# Substitutions in an antibody Fv directed at a YwqK family antitoxin

A binder of the YwqK family antitoxin from a Methylococcaceae bacterium faces a chemically mixed site. Its strands and loops set acidic and basic side chains among tyrosines, leucines and methionines, so nonpolar surface must be covered without stranding the charges beside it. All structures and binding effects here are predictions and may be mistaken.

Target sequence: MLGLISVKLREIEANNVSNEKNGWVTEYYDNGEKKEEGFYQNGKLEGLLTVWGEDGQRQYEEHYKNGMLDGLLTMYAINGGWVHRIENYKAGQLEGMVQTFYEGGQVKMESEYKKGQKNGVTTWFFENGEVEVLTK

Starting Fv: VH: QVQLQQSGAELMKPGASVKISCKATGYKLNGYSAEWVKQRPGHGLEWIGEINSLLGYINYNEKFKGKATFTADTSSNTAYMQLSSLTSEDSAVYYCARGRHAGFRVIDYWGQGTSVTVSS VL: DIKMTQSPSSMYASLGERVTITCKASQDVDFSLSWFQQKPGKSPKTLIYRTMYLNDGVPSRFSGSGSGQDYSLTISSLEYEDMGIYYCLQQFSDRSTFGSGTKLEIK

In silico complex, binder last:
Amino acid sequence: MLGLISVKLREIEANNVSNEKNGWVTEYYDNGEKKEEGFYQNGKLEGLLTVWGEDGQRQYEEHYKNGMLDGLLTMYAINGGWVHRIENYKAGQLEGMVQTFYEGGQVKMESEYKKGQKNGVTTWFFENGEVEVLTK
Amino acid sequence: QVQLQQSGAELMKPGASVKISCKATGYKLNGYSAEWVKQRPGHGLEWIGEINSLLGYINYNEKFKGKATFTADTSSNTAYMQLSSLTSEDSAVYYCARGRHAGFRVIDYWGQGTSVTVSS
Amino acid sequence: DIKMTQSPSSMYASLGERVTITCKASQDVDFSLSWFQQKPGKSPKTLIYRTMYLNDGVPSRFSGSGSGQDYSLTISSLEYEDMGIYYCLQQFSDRSTFGSGTKLEIK
């Protein structure tokens, strides 16, 4: 029931300028679990967007400024909810560190980006924290 | 509901130009990219390029530079691809698709395709 | 360009069988890999994005995995509606590239 209402509101919003989103907006799967939730200002994403799978587990989180990716993007591993990957964005482009992790939180890979492009080497780690290899 | 509606099939003469439209409904074009893909009969999918209305850039596959030109009209919520100097090599189905975010790239919805046939 | 090599190019499988299709990139594509299904005469449909996330409406029998250069798509229990051609796509570099496709047929 509630999931059908949120889907309908989304469709109406897309086709009606006077129905501009502001505040928290939540969309649901047919099974009642949250699918997507975001904060809007003047019809544009602002701040946190969270996306879930049908099993109720978070898949990823994104941060927006004026409708563009800005800040942290976090990808969660399937079935565990642990942080698999982190990306940093500025004005819709990768800017800063990108990291992946082993289960348990040890860094697996890290690389720096500037204006969407890799800046320097990528460092790969073994689970014990020792450097495995550097790649360009 | 997100939908991409493409213009109809085109029968063209060699040397002509054709413009394919891709109208978005269920979302605003200026928050996403529009991706363009070619498929010749009996062949796989080939990426032509994208127009990112959110960040204001266009990215062409080098193979299609000078062949394909992308535009977008946010007031009509429609993306366009023009193919110039048509040859038989351009006979294919052309798809538009929605791409999410320039730095985080995902193709999530596809148009129905537009068949372009270039007569010999 | 980053070359995407799919394996196998075609295969037969039985209903209910576990099916795995692989995609190898010529360099690390860092999880920027999607999977698509195309049925004859139809447009492609996105199955998996960012290696492992199911697109909207895709059945849970589909899953994706991989890292670096090596990625796979798995169908846990094959159904008749799963017949078609499967493509991978990398979007790590500025120039996105598709794999050559895997044709899946039911025997």

Numbering runs sequentially along each chain, and binder residues are labelled heavy or light. Each mutant is made from, and compared with, the best design so far, called the template.

## Asparagine in place of heavy Gly26, methionine in place of light Tyr53

These positions lie in CDR-H1 and CDR-L2. The starting Fv has no reliable docking, so neither has known partners. Together, the substitutions give a predicted affinity that is compromised. The mutant's placement is equally uncertain, leaving the loss unexplained.

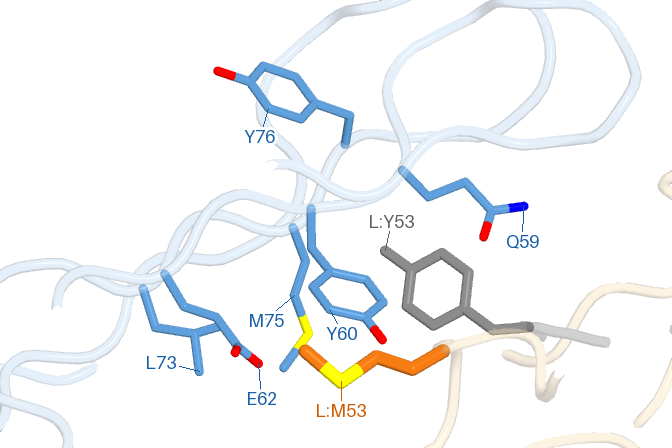
Light Tyr53 to methionine near target Gln59, Tyr60 and Met75, with the old side chain gray, the new orange and target residues blue. The close-ups each come from a single predicted structure, whose polar contacts are dashed; the description keeps to bonds found in a majority of the models.

## Asparagine in place of heavy Lys28, arginine in place of heavy His101

These CDR-H1 and CDR-H3 residues likewise lack assigned contacts. The resulting Fv is predicted to bind more tightly and becomes the template. A binding geometry now emerges, with heavy Asn28 grazing target Glu20 and heavy Arg101 grazing target Tyr64. Such faint contacts explain little, and neither substitution can be credited alone.

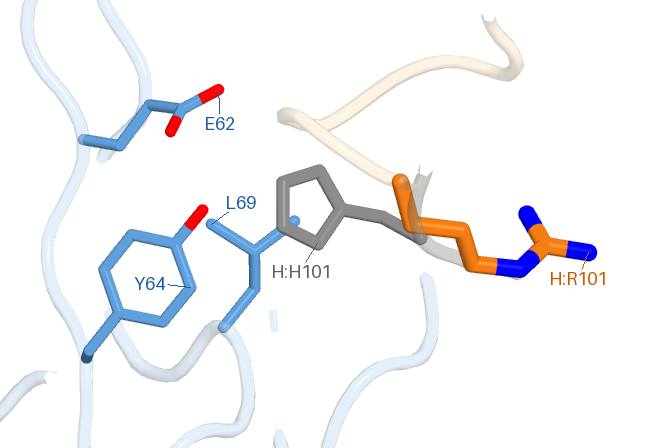
Heavy His101 to arginine, with target Glu62, Tyr64 and Leu69.

## Arginine in place of light Asp30

Light Asp30, in CDR-L1, forms a salt bridge with target Arg85. Predicted binding by the arginine mutant trails the template's by a wide margin. No dependable pose remains, probably because an attraction has become a repulsion between two arginines.

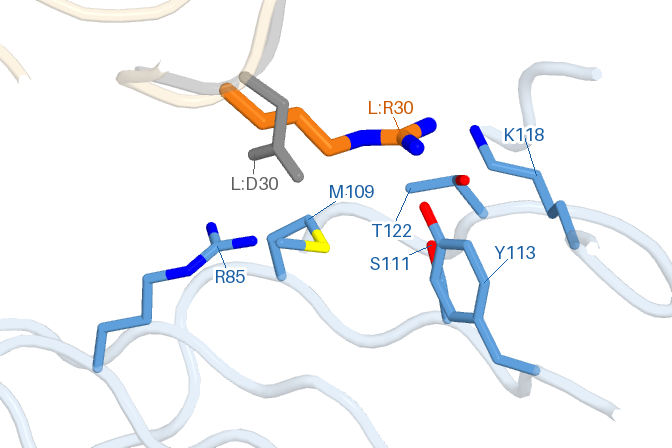
Light Asp30 to arginine, laid onto the template's pose near target Arg85, Tyr113 and Lys118.

## Phenylalanine in place of light Arg50, histidine in place of light Tyr53

In CDR-L2, light Arg50 rests on target Met75 and pairs with Glu87, close to the like-charged Arg85. Light Tyr53 lies against target Gln59, Tyr60, Met75 and Ile78 and hydrogen-bonds to the backbone of Gln59 and Tyr76. If both are replaced, binding is likely to be poorer. The docking becomes uncertain; the lost charge, the smaller ring or both could be responsible.

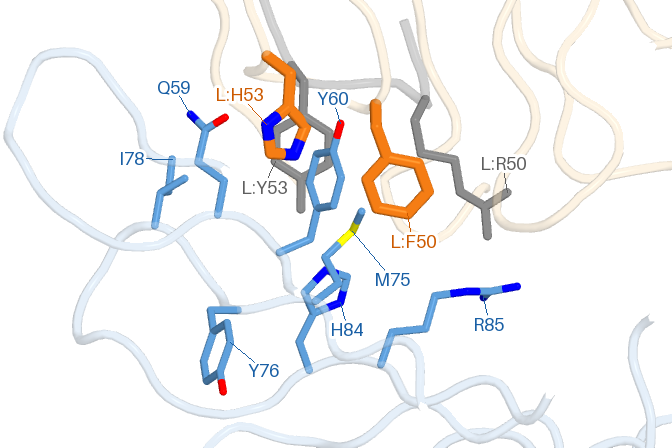
Light Arg50 to phenylalanine and Tyr53 to histidine, with target Gln59, Met75 and Arg85.

## Isoleucine in place of light Phe31, phenylalanine in place of light Tyr53

Light Phe31, in CDR-L1, leans on target His84, while light Tyr53 supplies the hydrogen bonds just described. Introduced together, the substitutions lower the computed affinity, and the pose is unresolved. Phenylalanine lacks tyrosine's hydroxyl and isoleucine lacks a flat ring, so either may contribute.

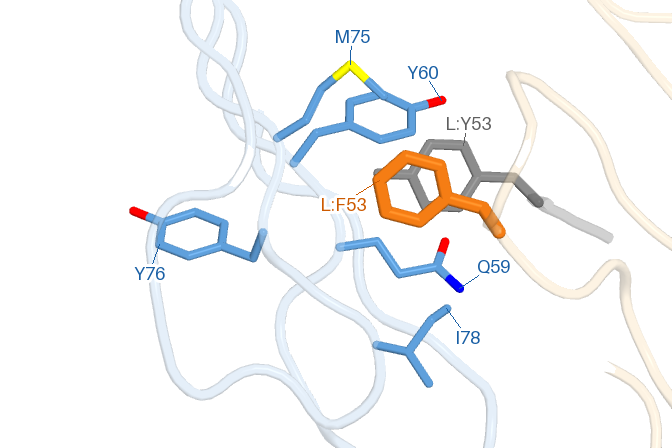
Light Tyr53 to phenylalanine, with target Gln59, Met75 and Tyr76.

## Alanine in place of light Tyr53

Here the tyrosine lying across target Gln59, Tyr60, Met75 and Ile78 is changed alone. The result is a looser predicted binder than the template, with no settled orientation. This isolates the tyrosine's value, which plausibly comes from combining ring packing with hydrogen bonding.

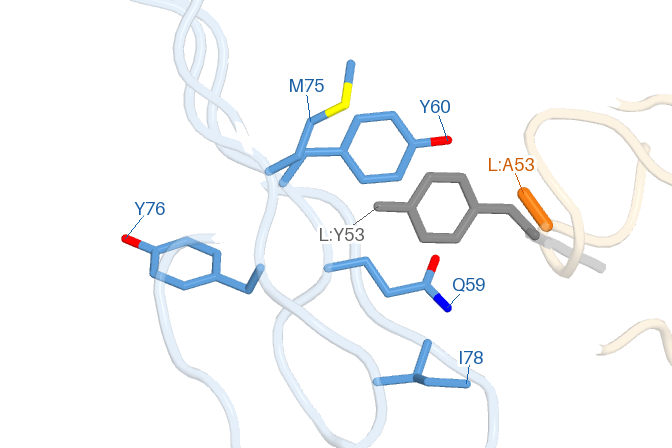
Light Tyr53 to alanine, with target Tyr60, Met75 and Ile78.

## Valine in place of light Arg50

The arginine contacts target Met75 and Glu87. Modelled binding by the valine mutant falls behind the template's, and its placement is unclear. A short, neutral side chain cannot pair with glutamate, which apparently outweighs any relief of repulsion from target Arg85.

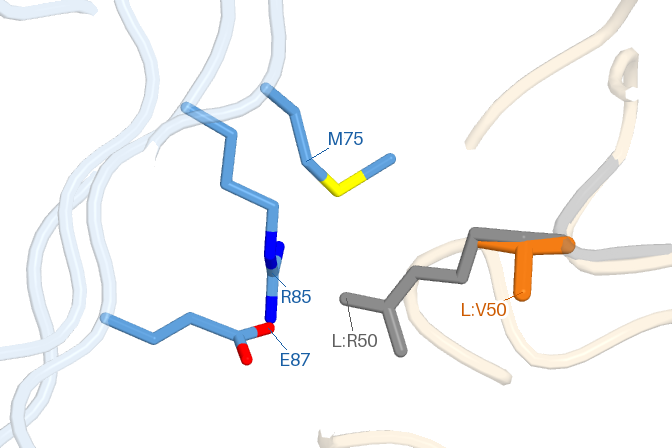
Light Arg50 to valine, laid onto the template's pose beside target Met75, Arg85 and Glu87.

## Valine in place of heavy Gly103, phenylalanine in place of light Arg50

Heavy Gly103, in CDR-H3, hydrogen-bonds through its backbone to target Tyr89, and light Arg50 pairs with target Glu87. If both substitutions are made, binding is expected to be much poorer. No credible pose is found. Valine may crowd the loop while phenylalanine forfeits the salt bridge, but their shares cannot be separated.

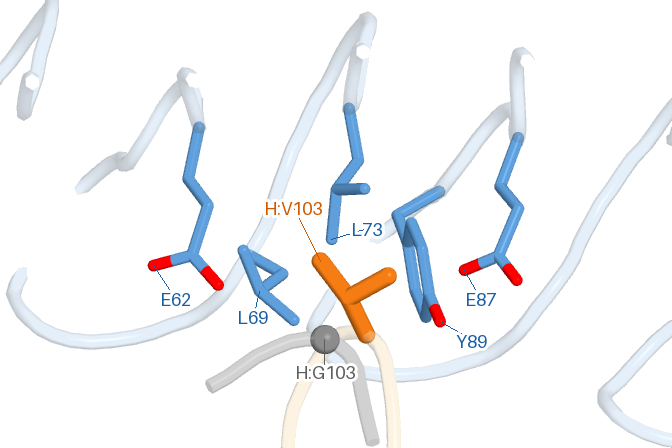
Heavy Gly103 to valine, laid onto the template's pose near target Leu73, Glu87 and Tyr89.

## Glutamate in place of heavy Gly103

The glycine bonded to target Tyr89 now changes alone. Glutamate gives a predicted affinity that is severely compromised, and the docking is lost. As with valine, there may be little room for a side chain, and nearby target Glu62 and Glu87 could also repel an acid.

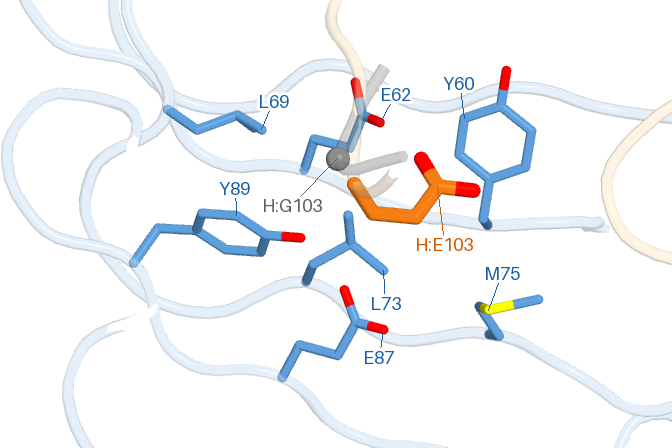
Heavy Gly103 to glutamate, laid onto the template's pose near target Glu62, Glu87 and Tyr89.

## Lysine in place of heavy Ala102, serine in place of light Phe31

Heavy Ala102, in CDR-H3, brushes target Glu62, Tyr64, Leu69 and Leu73, and light Phe31 meets target His84. This mutant is computed to be a far looser binder, without a trustworthy pose. Lysine may be too long for its surroundings, or the missing aromatic contact may matter.

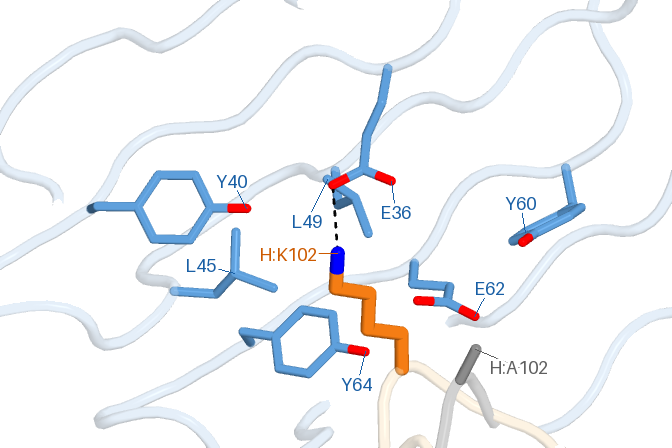
Heavy Ala102 to lysine, with target Tyr60, Glu62 and Tyr64.

## Glutamate in place of light Asp30

The aspartate's partner is target Arg85. Predicted binding by the glutamate mutant far surpasses the template's, and the substitution is carried forward. Light Glu30 keeps the salt bridge, adds a backbone hydrogen bond to target Arg85, and both packs against and hydrogen-bonds to target Tyr113. Light Phe31 also gains target Thr100, and light Phe92 gains target Leu94 and Tyr113. The extra methylene seems to let the same charge reach further and seat the light chain more fully.

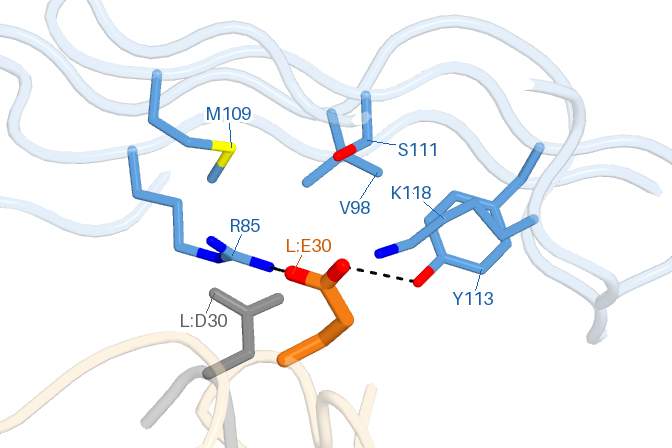
Light Asp30 to glutamate, with target Arg85, Tyr113 and Lys118.

## Glutamate in place of heavy Arg100

Heavy Arg100, in CDR-H3, forms a salt bridge with target Glu36. If its charge is reversed, binding is likely to be far poorer. The mutant cannot be placed reliably, consistent with repulsion between two carboxylates.

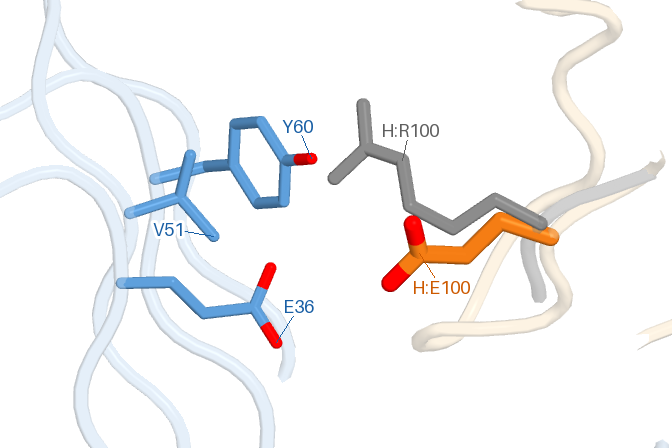
Heavy Arg100 to glutamate, laid onto the template's pose near target Glu36, Val51 and Tyr60.

## Phenylalanine in place of heavy Leu54

This CDR-H2 leucine lies against target Lys44. Phenylalanine gives a predicted affinity that is essentially conserved, and the template stands. The ring additionally reaches target Gly43 and Gly67, and light Asp56 meets target Tyr29. Wider coverage of these loops apparently adds little.

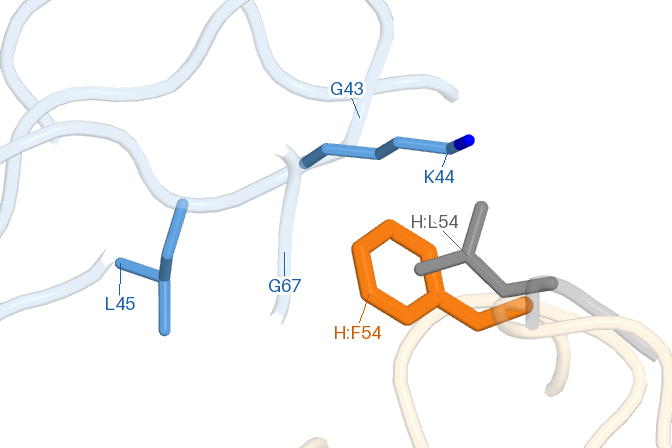
Heavy Leu54 to phenylalanine, with target Gly43, Lys44 and Gly67.

## Threonine in place of heavy Asn30

This CDR-H1 asparagine has no persistent target contact. The mutant is predicted to bind about as tightly as the template and is not retained. Threonine finds no partner either, which may explain the tolerance. The pose nevertheless moves, adding hydrogen bonds from heavy Asn28 to the backbone of target Asn19 and from heavy Tyr109 to target Lys35.

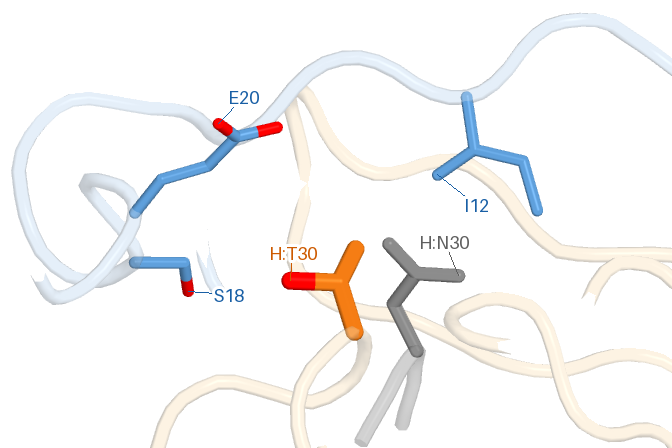
Heavy Asn30 to threonine, with target Ile12, Ser18 and Glu20.

## Proline in place of heavy Phe104, lysine in place of light Ser32

Heavy Phe104, in CDR-H3, sits against target Tyr60 and Leu73, while light Ser32, in CDR-L1, has no lasting partner. The mutant's computed binding surpasses the template's, and both substitutions are kept.

In a shifted pose, heavy Pro104 rests on target Leu69, and light Lys32 pairs with target Glu87 despite the nearby Arg85. Light Arg50 leaves target Met75, Arg85 and Glu87 for packing on Tyr60 and a salt bridge with Glu62. Heavy Arg101 gains a salt bridge to target Glu36. The benefit may come from engaging more glutamates, although neither substitution is tested alone.

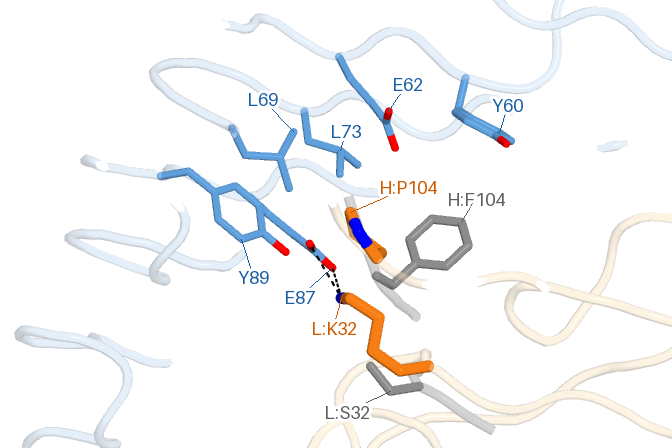
Heavy Phe104 to proline and light Ser32 to lysine, with target Tyr60, Leu69 and Glu87.

## Proline in place of heavy Ser53, serine in place of heavy Leu55

In CDR-H2, heavy Ser53 skims target Ile12, and heavy Leu55 skims target Lys8, Gly67 and Met68. If both are replaced, binding is likely to be comparable, so the template is unchanged. Neither new residue holds a contact. As the Fv shifts, the heavy Gly103 backbone bonds to target Tyr64, while heavy Leu54, heavy Arg101 and light Met52 lose target Lys44, Glu36 and Ile78, respectively. These contacts do not explain the even outcome.

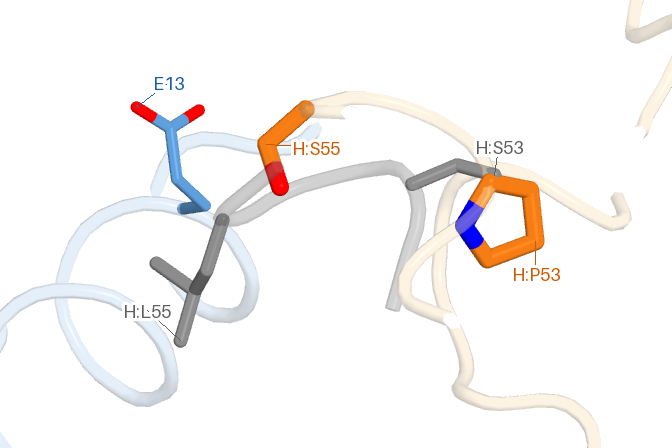
Heavy Ser53 to proline and Leu55 to serine near target Glu13, with the old binder laid onto the new pose.

## What the target asks of a binder

The best design carries heavy Asn28, Arg101 and Pro104 with light Glu30 and Lys32. It has a confidently modelled interface and is predicted to bind far better than the starting Fv.

Final Fv: VH: QVQLQQSGAELMKPGASVKISCKATGYNLNGYSAEWVKQRPGHGLEWIGEINSLLGYINYNEKFKGKATFTADTSSNTAYMQLSSLTSEDSAVYYCARGRRAGPRVIDYWGQGTSVTVSS VL: DIKMTQSPSSMYASLGERVTITCKASQDVEFKLSWFQQKPGKSPKTLIYRTMYLNDGVPSRFSGSGSGQDYSLTISSLEYEDMGIYYCLQQFSDRSTFGSGTKLEIK

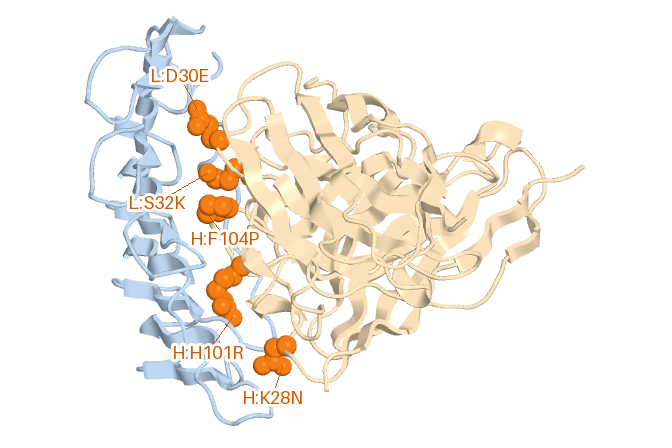
The final complex, with the target pale blue, the binder pale orange and side chains that differ from the start as orange spheres.

The predictions favor basic side chains opposite the target's glutamates. In the final model, heavy Arg101 pairs with target Glu27 and Glu36, heavy Arg100 and light Arg50 with target Glu62, and light Lys32 with target Glu87. Target Arg85 calls for an acid at light 30, preferably glutamate, which also reaches target Tyr113.

Tyrosine is favored at light 53, where it packs between target Tyr60, Met75 and Ile78 and bonds to the backbone. Light Phe31 and Phe92 cover further surface, though neither is tested alone. Heavy 103 is best left as glycine, with compact neighbors at 102 and 104 on weaker evidence. Heavy 30 and 53 to 55 tolerate the changes tried without predicted gain.

The models argue against reversing the charge at light 30 or heavy 100, neutralizing light Arg50, shortening light Tyr53, and adding bulk at heavy 103.